# Notes on an antibody interface around a helical arginine

One arginine stands out on this target: it lies at the end of a helix, and both chains of the starting antibody reached it. The target was a virion structural protein from an unclassified member of the Caudoviricetes, the tailed bacteriophages. Structures and outcomes alike were computed from a model's view of the interface, not measured.

Target sequence: MSWILATIVSTGAIGELPVVKEEEVSVSSIEVCRAIIDQHSSLYTRNNWNISYHRGDNSELHVINTNRTTKIIFVCKEKK

Starting antibody, heavy and light variable domains: VH: EVKLEESGGGLVQPGGSMKLSCAASGFDFSSSRMDWVRQSPEKGLEWVAEIYTFEGKIAIHYAESVKGRFTVSRDDSKSSVYLQMNSLRAEDTGIYYCSGLLMYYWGQGTLVTVSA VL: QVVLTQSPGIMSASPGEKVTITCSASSSVNAMYWFQQKPGTSPKLWIYSTSFLRSGVPARFRGSGSGTSYSLTISRMEAEDAATYYCQQSFEIPTTFGGGTKLEIK

Folding the sequences together gives this model.
């Protein structure tokens, strides 16, 4: 089995069409992917972003900056 | 498979210097937070230093007990992190671990002994 | 600095007993991490983000807590669970560890 970390960056003012960019990188396992997501949760928290997990196994993390102009979704996906 | 391997430990006199290295593989090193953690029988686990990049800027933090004496650095082209230790003291004795990805992965450690 | 205080420092448990190890933080943190260490080996991340078991960790382990109060629980002690357990937080600078709890089998 192989895994992808997908990073989805959405920028723009609330109520306007956002600019959305998506990148995918291969990762060697779900465990490495979760480790990267946990690293993000620590670093974004230290930099005053609001964070929330959206899957109960830490495989999907949402972060939004304080002025709500940028939202980033980090998600682990199994390669099909 | 993620692998971390420390090297460079040994015996050194108080006031001396030593440089530790940690070679990493199996993950995207350039985006990873790397930490140095040491352990002694008397004190248990003690975080020493971290280095990472956030929003294109390098961040480095040190434990107060080593600030001004230790310098952490990284070389992304070699997937390596380093710890330069100066003005060593007896209390710096311990096993030094390199860890990555928010301490999900640890090397096997390298022993540093500071003794007259 | 967030000081992590583990309790107890040392404990023994018979096979099948429930074990609870606590970690108290001097100020609120977002999550707690737990490491298992056996003599002669590196620490292993055992429980991440308070309540999630690392791959390969037996289901008898549980992590819980929030704010300043966290715990690691073993529902039924096994001989292989004898080790030293450390709690750790990495949301506040500096990163800090608890003093450890040595868990022995009777």
């Amino acid at each position: 089995m192989s895994w992808i970390l997908a990073t989805i960056v959405s920028t723009g003012a609330i109520g306007e069409l956002p600019v959305v960019k998506e990148e995918e990188v291969s990762v060697s396992s779900i465990e490495v992917c979760r480790a990267i997501i946990d690293q993000h949760s620590s670093l974004y928290t230290r930099n005053n972003w609001n964070i929330s997990y959206h899957r109960g196994d830490n495989s999907e993390l949402h972060v939004i900056n304080t002025n709500r102009t940028t939202k980033i979704i980090f998600v682990c996906k199994e390669k099909k | 498979e993620v692998k971390l391997e420390e090297s460079g430990g040994g015996l050194v006199q108080p006031g001396g210097s030593m440089k530790l290295s940690c070679a990493a593989s199996g993950f995207d090193f350039s985006s990873s937070r790397m930490d140095w953690v040491r352990q002694s029988p008397e004190k248990g686990l003690e975080w020493v230093a971290e280095i990472y990049t956030f929003e294109g800027k390098i961040a480095i933090h040190y434990a107060e007990s080593v600030k001004g004496r230790f310098t952490v650095s990284r070389d992304d082209s070699k997937s390596s992190v380093y710890l330069q230790m100066n003005s060593l003291r007896a209390e710096d004795t311990g096993i030094y671990y390199c860890s990555g990805l928010l301490m999900y992965y640890w090397g096997q450690g390298t022993l540093v002994t500071v003794s007259a | 600095q967030v000081v992590l205080t583990q309790s107890p420092g040392i404990m023994s448990a018979s096979p099948g007993e429930k074990v609870t190890i606590t970690c108290s933080a001097s100020s609120s943190v977002n999550a707690m991490y737990w490491f298992q260490q056996k003599p002669g080996t590196s620490p292993k991340l055992w429980i991440y983000s308070t309540s999630f078991l690392r791959s390969g960790v037996p289901a008898r382990f549980r992590g819980s807590g929030s704010g300043t109060s966290y715990s690691l629980t073993i529902s039924r002690m096994e001989a292989e669970d004898a080790a030293t357990y450390y709690c750790q937080q990495s949301f506040e600078i500096p990163t800090t560890f608890g003093g450890g709890t040595k868990l022995e089998i009777k």

Numbering runs sequentially along each chain, not by an antibody scheme. Binder residues are marked heavy or light; a residue with neither word belongs to the target.

## The starting contacts

The arginine is Arg46. Heavy Glu50 formed a salt bridge with it, while heavy Arg33 placed a second positive charge nearby. Heavy Phe54 and heavy Tyr52 covered Leu43, and the third heavy loop lay along Ala35, Asp38 and Gln39. The light chain met Glu31, Ser42, Thr45 and Asn58.

## Charged contacts at Arg46 and Glu31

The first variant combined heavy S31N and E50Y with light R54E and S55K. It was predicted to bind the target far less avidly than the incumbent, which stayed in place. Before the changes, heavy Glu50 and light Arg54 paired with Arg46 and Glu31, and heavy Ser31 made a backbone hydrogen bond to Gln39. The model gave no reliable pose afterwards, so the new contacts are unknown. One inference is that light R54E set two negative charges against each other at Glu31, but the four changes cannot be separated.

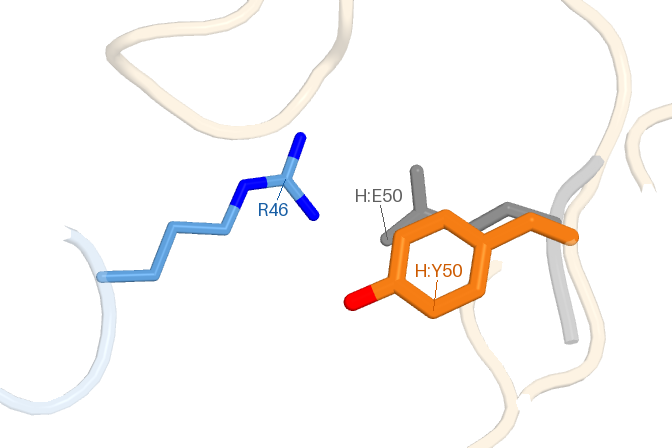
Heavy E50Y beside Arg46, with the old side chain gray, the new one orange and the target blue, laid onto the earlier design's pose. Here and below, any dashes link polar atoms that lie close in one sampled model; the text goes by what most predictions agree on, which may be fewer bonds.

## The heavy chain along the helix

The next variant carried one change in the third heavy loop, Y104L. Its predicted binding was on par with that of the incumbent, which was kept. Heavy Tyr104 had packed against Ala35 and Asp38 and hydrogen-bonded to Asp38. Leucine gave that up and rested on Val32 instead, while heavy Leu102 lost its packing on Ser42. Greasy contact with valine may have offset the lost hydrogen bond.

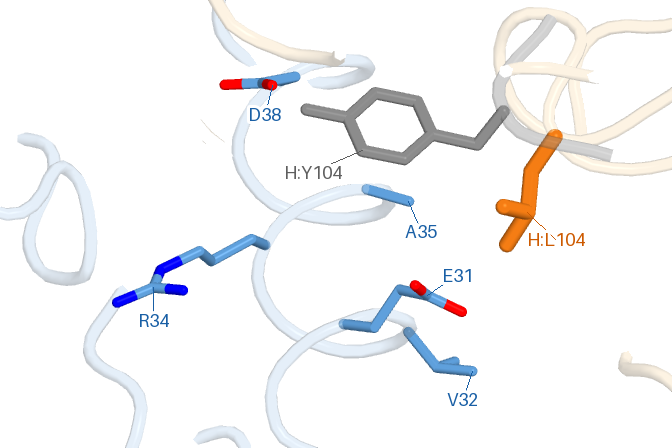
Heavy Y104L near Glu31, Val32, Arg34, Ala35 and Asp38.

Then came heavy R33K, a single change in the first heavy loop. Modeling suggested that, upon R33K, the binder gained predicted affinity for the target, and this variant became the incumbent. Lysine kept the backbone hydrogen bond to Gln39, the packing against it, and a positive charge near Arg46. The contacts at this position therefore do not explain the gain.

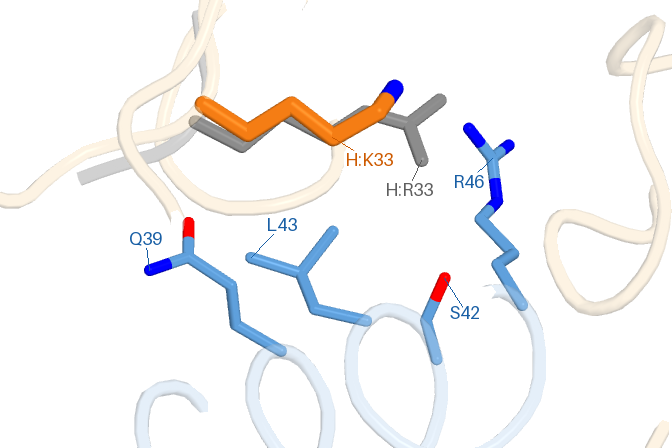
Heavy R33K near Gln39, Ser42, Leu43 and Arg46.

The following variant joined heavy K33Q and E55N to light Y48N and I93L. It was expected to bind far less avidly than the incumbent, and none of it was carried forward. Heavy Gln33 kept both contacts with Gln39 and removed the positive charge near Arg46. Light Tyr48 had packed against and hydrogen-bonded to Arg34; asparagine hydrogen-bonded to Asn58 instead. Light Leu93 still packed against Arg46, but heavy Asn55 lost a slight contact with Trp49, and heavy Leu101 lost Ile36 and Gln39. The smaller side chain at light 48 may have contributed, though the mix does not isolate it.

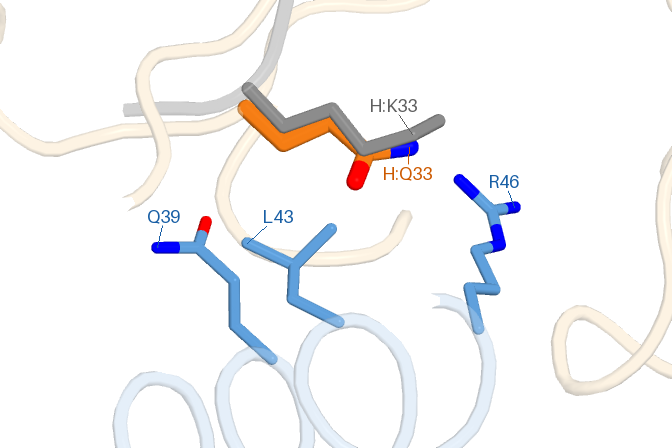
Heavy K33Q near Gln39, Leu43 and Arg46.

Another variant brought together heavy F54D, L102R and Y104F with light S49G. The model predicted weaker binding than for the incumbent, which remained. Heavy Phe54 had covered Leu43, Tyr44 and Asn47, whereas aspartate only grazed Asn47. Heavy Arg102 gained a salt bridge with Asp38 and still packed against Gln39 and Ser42. Heavy Phe104 kept its packing but lost the hydrogen bond to Asp38, and light Gly49 lost the one to Asn58. A charged aspartate is a poor match for greasy Leu43, which may have outweighed the new salt bridge.

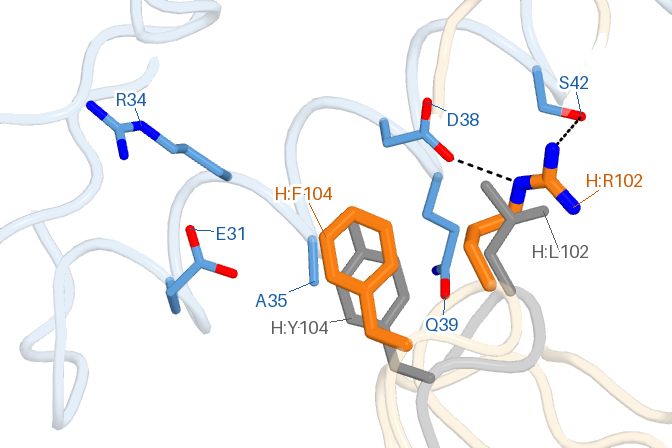
Heavy L102R and Y104F near Glu31, Arg34, Ala35, Asp38, Gln39 and Ser42.

## The light chain at Asn58 and Ser42

A single change in the second light loop followed, F52Q. Modeling suggested that, upon F52Q, the binder retained its predicted affinity for the target; the incumbent did not change. Light Phe52 had packed against Asp57 and Asn58. Glutamine stayed against Asn58 and its side chain hydrogen-bonded to the backbone of Gly56, while light Ser49 gained a hydrogen bond to Asp38. New polar contacts may have made up for the lost aromatic ring.

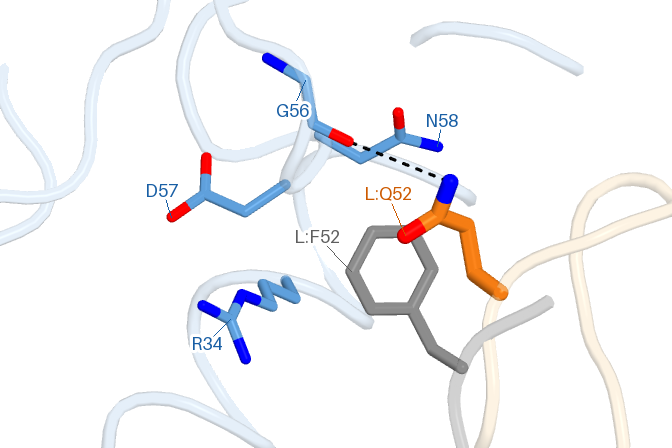
Light F52Q near Arg34, Gly56, Asp57 and Asn58.

In the third light loop, S90N was tried alone. This variant was predicted to bind about as well as the incumbent, which was retained. Light Ser90 made backbone hydrogen bonds to Ser42 and Arg46. Asparagine kept both and added one from its side chain to Ser42, but heavy Lys33 lost its packing against Gln39. That loss may have offset the extra hydrogen bond.

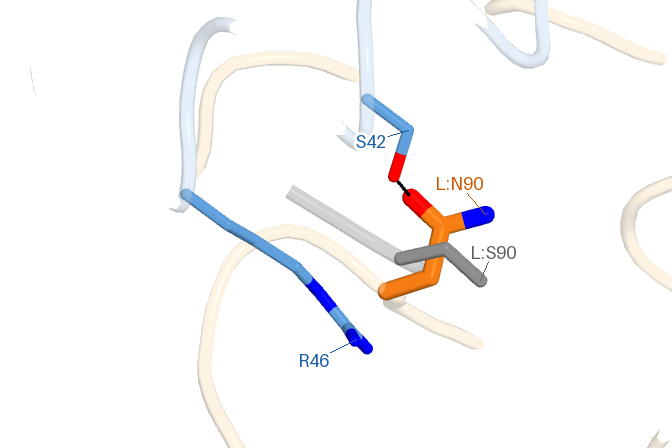
Light S90N near Ser42 and Arg46.

## Both chains around Leu43 and Ala35

The next variant held heavy K33Q, F54H and Y104F together with light F52Y. Its predicted binding was far weaker than the incumbent's, so all four changes were dropped. They replaced a lysine beside Gln39, a phenylalanine on Leu43, Tyr44 and Asn47, a tyrosine bonded to Asp38, and a phenylalanine on Asp57 and Asn58. No trustworthy pose emerged to show what took their place. Histidine is more polar than phenylalanine and may have suited Leu43 less well, but no single change can be blamed.

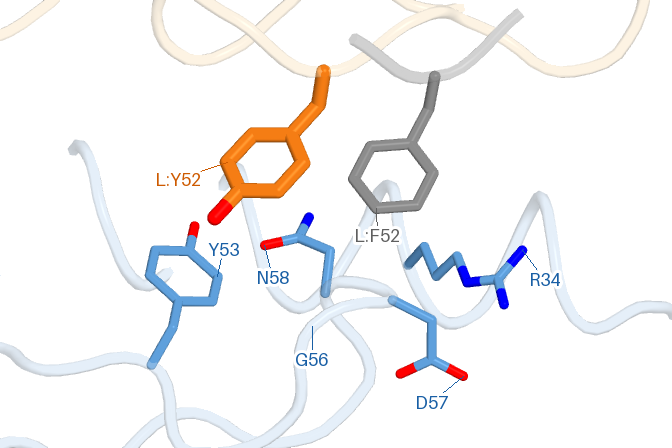
Light F52Y near Arg34, Tyr53, Gly56, Asp57 and Asn58.

A further variant combined heavy K33E, Y52I and F54P with light F52L. Modeling suggested that, upon these changes, the binder lost much of its predicted affinity for the target, and the incumbent stood. Heavy Glu33 kept its contacts with Gln39. Heavy Ile52 and Pro54, in place of two aromatic residues, made only slight contact with Leu43, and light Leu52 kept Asn58 but lost Asp57. Heavy Tyr105 gained a hydrogen bond to Glu31, while light Tyr33 lost its own to Asp38. Reduced aromatic cover over Leu43 is a plausible cause, shared with the other changes.

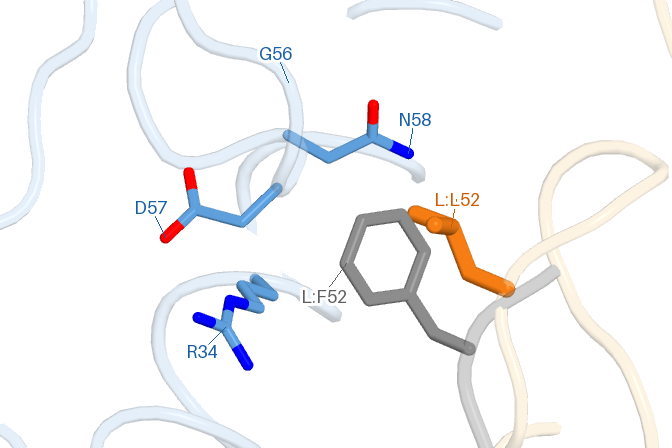
Light F52L near Arg34, Gly56, Asp57 and Asn58.

The variant after that paired heavy L102G with light Y33N, F52P and L53E. It was predicted to bind less avidly than the incumbent, which was kept. Heavy Leu102 had packed against Asp38, Gln39 and Ser42; glycine left only a backbone hydrogen bond to Gln39. Light Tyr33 had packed against and hydrogen-bonded to Asp38, and asparagine did neither. Light Pro52 and Glu53 made no steady contact. Glycine has no side chain to fill the space leucine held, which may be part of the loss.

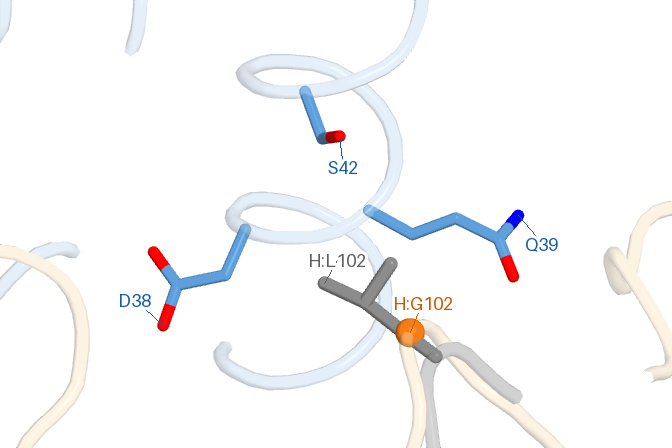
Heavy L102G near Asp38, Gln39 and Ser42.

Next, heavy Y52R and L101Q were joined with light Y48G and F91W. The predicted binding of this variant was far weaker than the incumbent's, and nothing was carried forward. The old side chains had covered Leu43 (heavy Tyr52), Ala35, Ile36 and Gln39 (heavy Leu101), Arg34 (light Tyr48), and Ser41, Ser42 and Thr45 (light Phe91). The model could not place the new ones dependably. Polar glutamine may have suited Ala35 and Ile36 less well than leucine, but the four changes remain tangled.

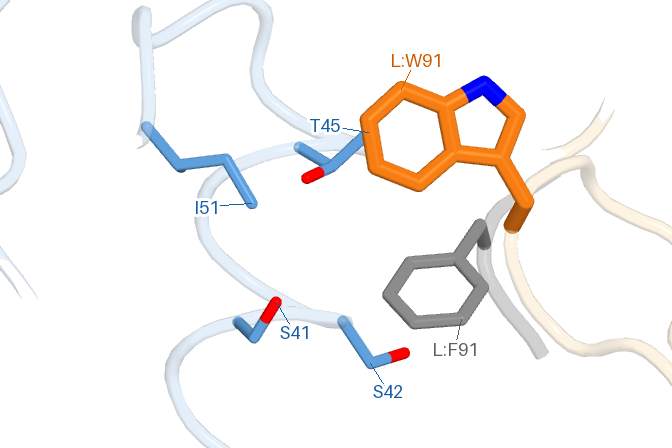
Light F91W near Ser41, Ser42, Thr45 and Ile51, laid onto the earlier design's pose.

The following variant held heavy Y52M and L101I with light S90L and I93V. Modeling suggested that, upon these changes, the binder again lost much of its predicted affinity for the target, so the incumbent stayed. Heavy Met52 still packed against Leu43, and heavy Ile101 kept Ala35 and Ile36 but lost Gln39. Light Leu90 retained both backbone hydrogen bonds, and light Val93 still met Arg46. So large a predicted loss is not explained by these contacts.

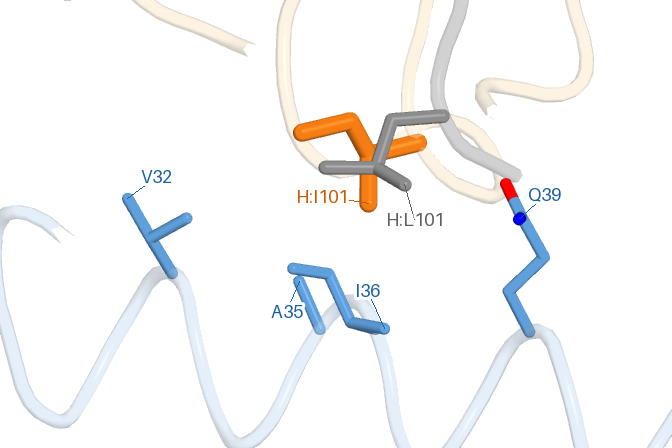
Heavy L101I near Val32, Ala35, Ile36 and Gln39.

## The third loops of both chains

Here heavy Y104W was combined with light S90N, F91Y and I93V. The variant was predicted to bind more avidly than the incumbent and replaced it, with all four changes carried forward. Heavy Trp104 kept the hydrogen bond to Asp38 and packed against Glu31 and Arg34 as well as Ala35 and Asp38. Light Asn90 hydrogen-bonded to Ser42 through its side chain. Light Tyr91 narrowed its packing to Thr45, and light Val93 met Arg46 only slightly. Tryptophan's larger aromatic surface may have helped, but only S90N had been tried alone, with little predicted effect.

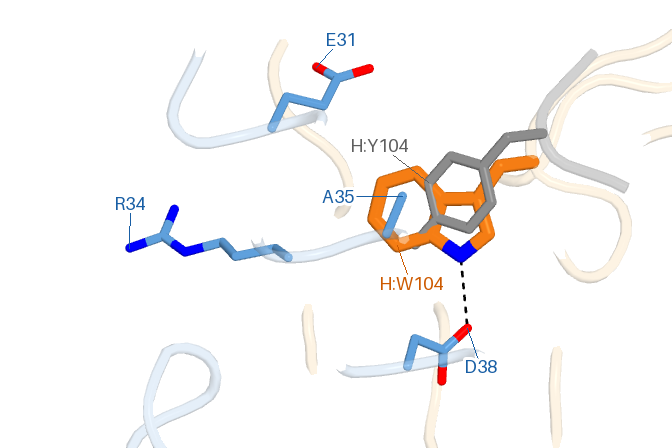
Heavy Y104W near Glu31, Arg34, Ala35 and Asp38.

## Light position 54 and Glu31

The next variant made one change in the second light loop, R54A. Its predicted binding was on par with that of the incumbent, which was retained. Alanine gave up the salt bridge with Glu31, while heavy Tyr105 gained a hydrogen bond to that same residue. Light Thr95 lost its hydrogen bond to Arg46. The new bond to Glu31 may have balanced part of the loss.

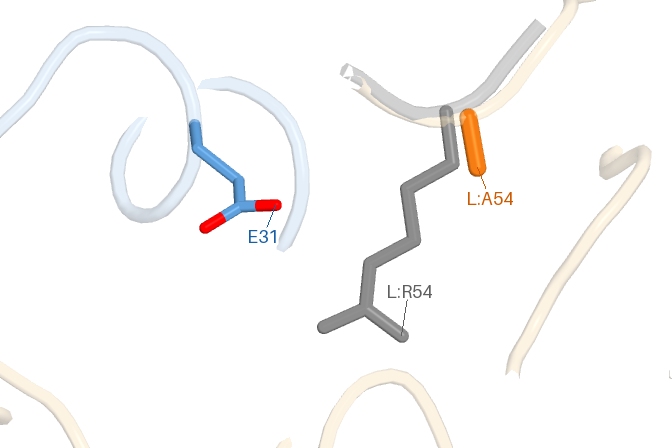
Light R54A near Glu31.

At the same position, R54N was tried. Modeling suggested that, upon R54N, the binder retained its predicted affinity for the target, and again the incumbent held. Asparagine also made no steady contact with Glu31. Elsewhere, light Tyr91 gained packing and a hydrogen bond at Ser41, and light Asn90 added a backbone hydrogen bond to Ser42. With two uncharged replacements predicted to be neutral, the salt bridge probably contributed little overall.

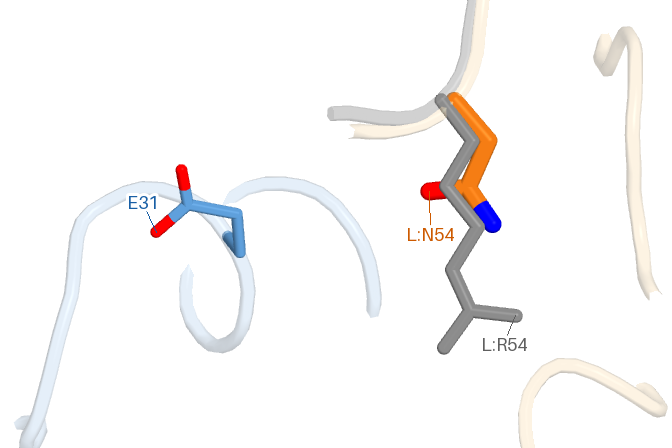
Light R54N near Glu31.

## Heavy and light loops together

The following variant put heavy F54T and Y105M with light Y91M and V93W. It was expected to bind far less avidly than the incumbent, and none of the four was kept. Heavy Thr54 lost the contacts phenylalanine had made with Leu43, Tyr44 and Asn47, and heavy Met105 lost slight ones with Val32 and Ala35. Light Met91 packed against Ser42 and Thr45, and light Trp93 gained nothing firm at Arg46. Small threonine cannot cover Leu43 as phenylalanine does, a likely but unisolated cause.

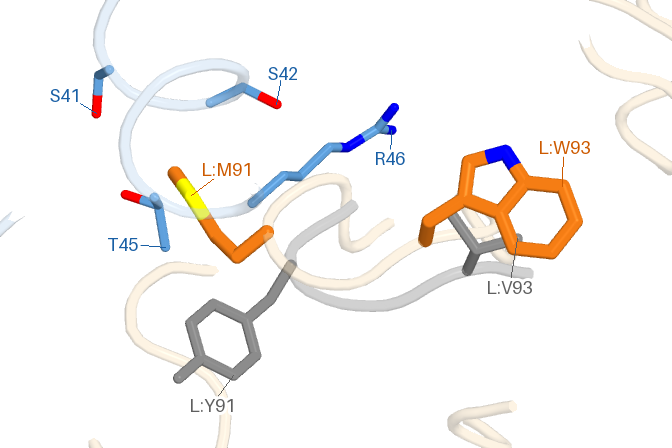
Light Y91M and V93W near Ser41, Ser42, Thr45 and Arg46.

Then heavy S32R, Y52M and L102Y were combined with light F52I. The predicted binding of this variant was far weaker than that of the incumbent, which remained in place. Heavy Arg32 packed against Ile36, and heavy Met52 stayed on Leu43. Heavy Tyr102 gained Leu43 and a hydrogen bond to Arg46 but lost Asp38. Light Ile52 lost Tyr53 and Gly56, and heavy Ser31 lost its backbone hydrogen bond to Gln39. The gains and losses together do not clearly account for so large a drop.

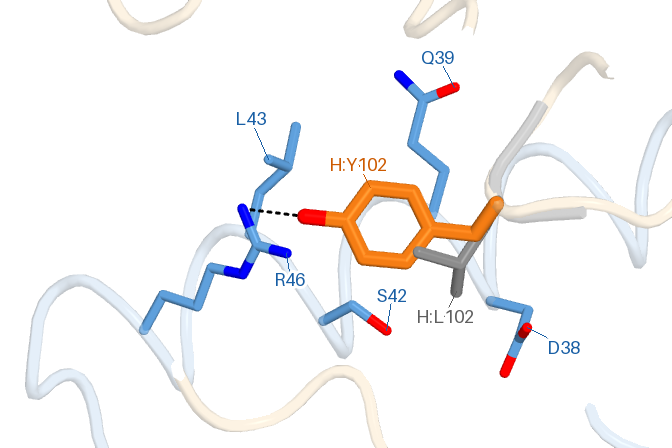
Heavy L102Y near Asp38, Gln39, Ser42, Leu43 and Arg46.

## The overall best design

The best design was the incumbent set by the Y104W combination. It carried heavy R33K and Y104W with light S90N, F91Y and I93V, and was predicted to bind far better than the starting antibody.

Final antibody, heavy and light variable domains: VH: EVKLEESGGGLVQPGGSMKLSCAASGFDFSSSKMDWVRQSPEKGLEWVAEIYTFEGKIAIHYAESVKGRFTVSRDDSKSSVYLQMNSLRAEDTGIYYCSGLLMWYWGQGTLVTVSA VL: QVVLTQSPGIMSASPGEKVTITCSASSSVNAMYWFQQKPGTSPKLWIYSTSFLRSGVPARFRGSGSGTSYSLTISRMEAEDAATYYCQQNYEVPTTFGGGTKLEIK

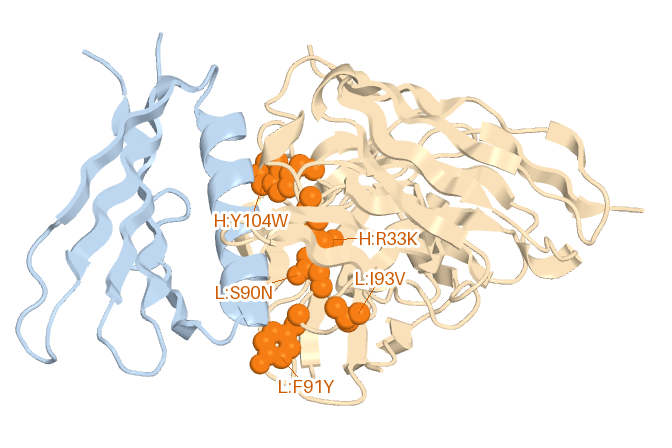
The whole final complex, with the target pale blue, the binder pale orange and the side chains that differ from the start as orange spheres.

## What this target wants from a binder

The predictions favored aromatic side chains at heavy 52 and 54, over Leu43. Every replacement there came in a variant that fell, though always with other changes, and methionine at 52 kept its contact. Leucines at heavy 101 and 102, along Ala35, Ile36 and Gln39, look worth keeping on similarly mixed evidence.

Heavy 104 favored a large aromatic that can also hydrogen-bond to Asp38. Tryptophan arrived in a winning combination, yet leucine alone was predicted to match tyrosine, so the position is not strict. At heavy 33, lysine was predicted to beat arginine in a clean comparison, for reasons the contacts do not show. Heavy Glu50 is a sensible partner for Arg46, though its only replacement was tested in a mix.

On the light chain, tyrosines at 33 and 48 appear useful near Asp38 and Asn58, again without isolated tests. Position 90 accepted asparagine, 52 accepted glutamine, and 54 accepted alanine or asparagine, all with little predicted change. What to avoid, with due doubt, is a negative charge facing Glu31, and small or charged side chains where an aromatic covers Leu43.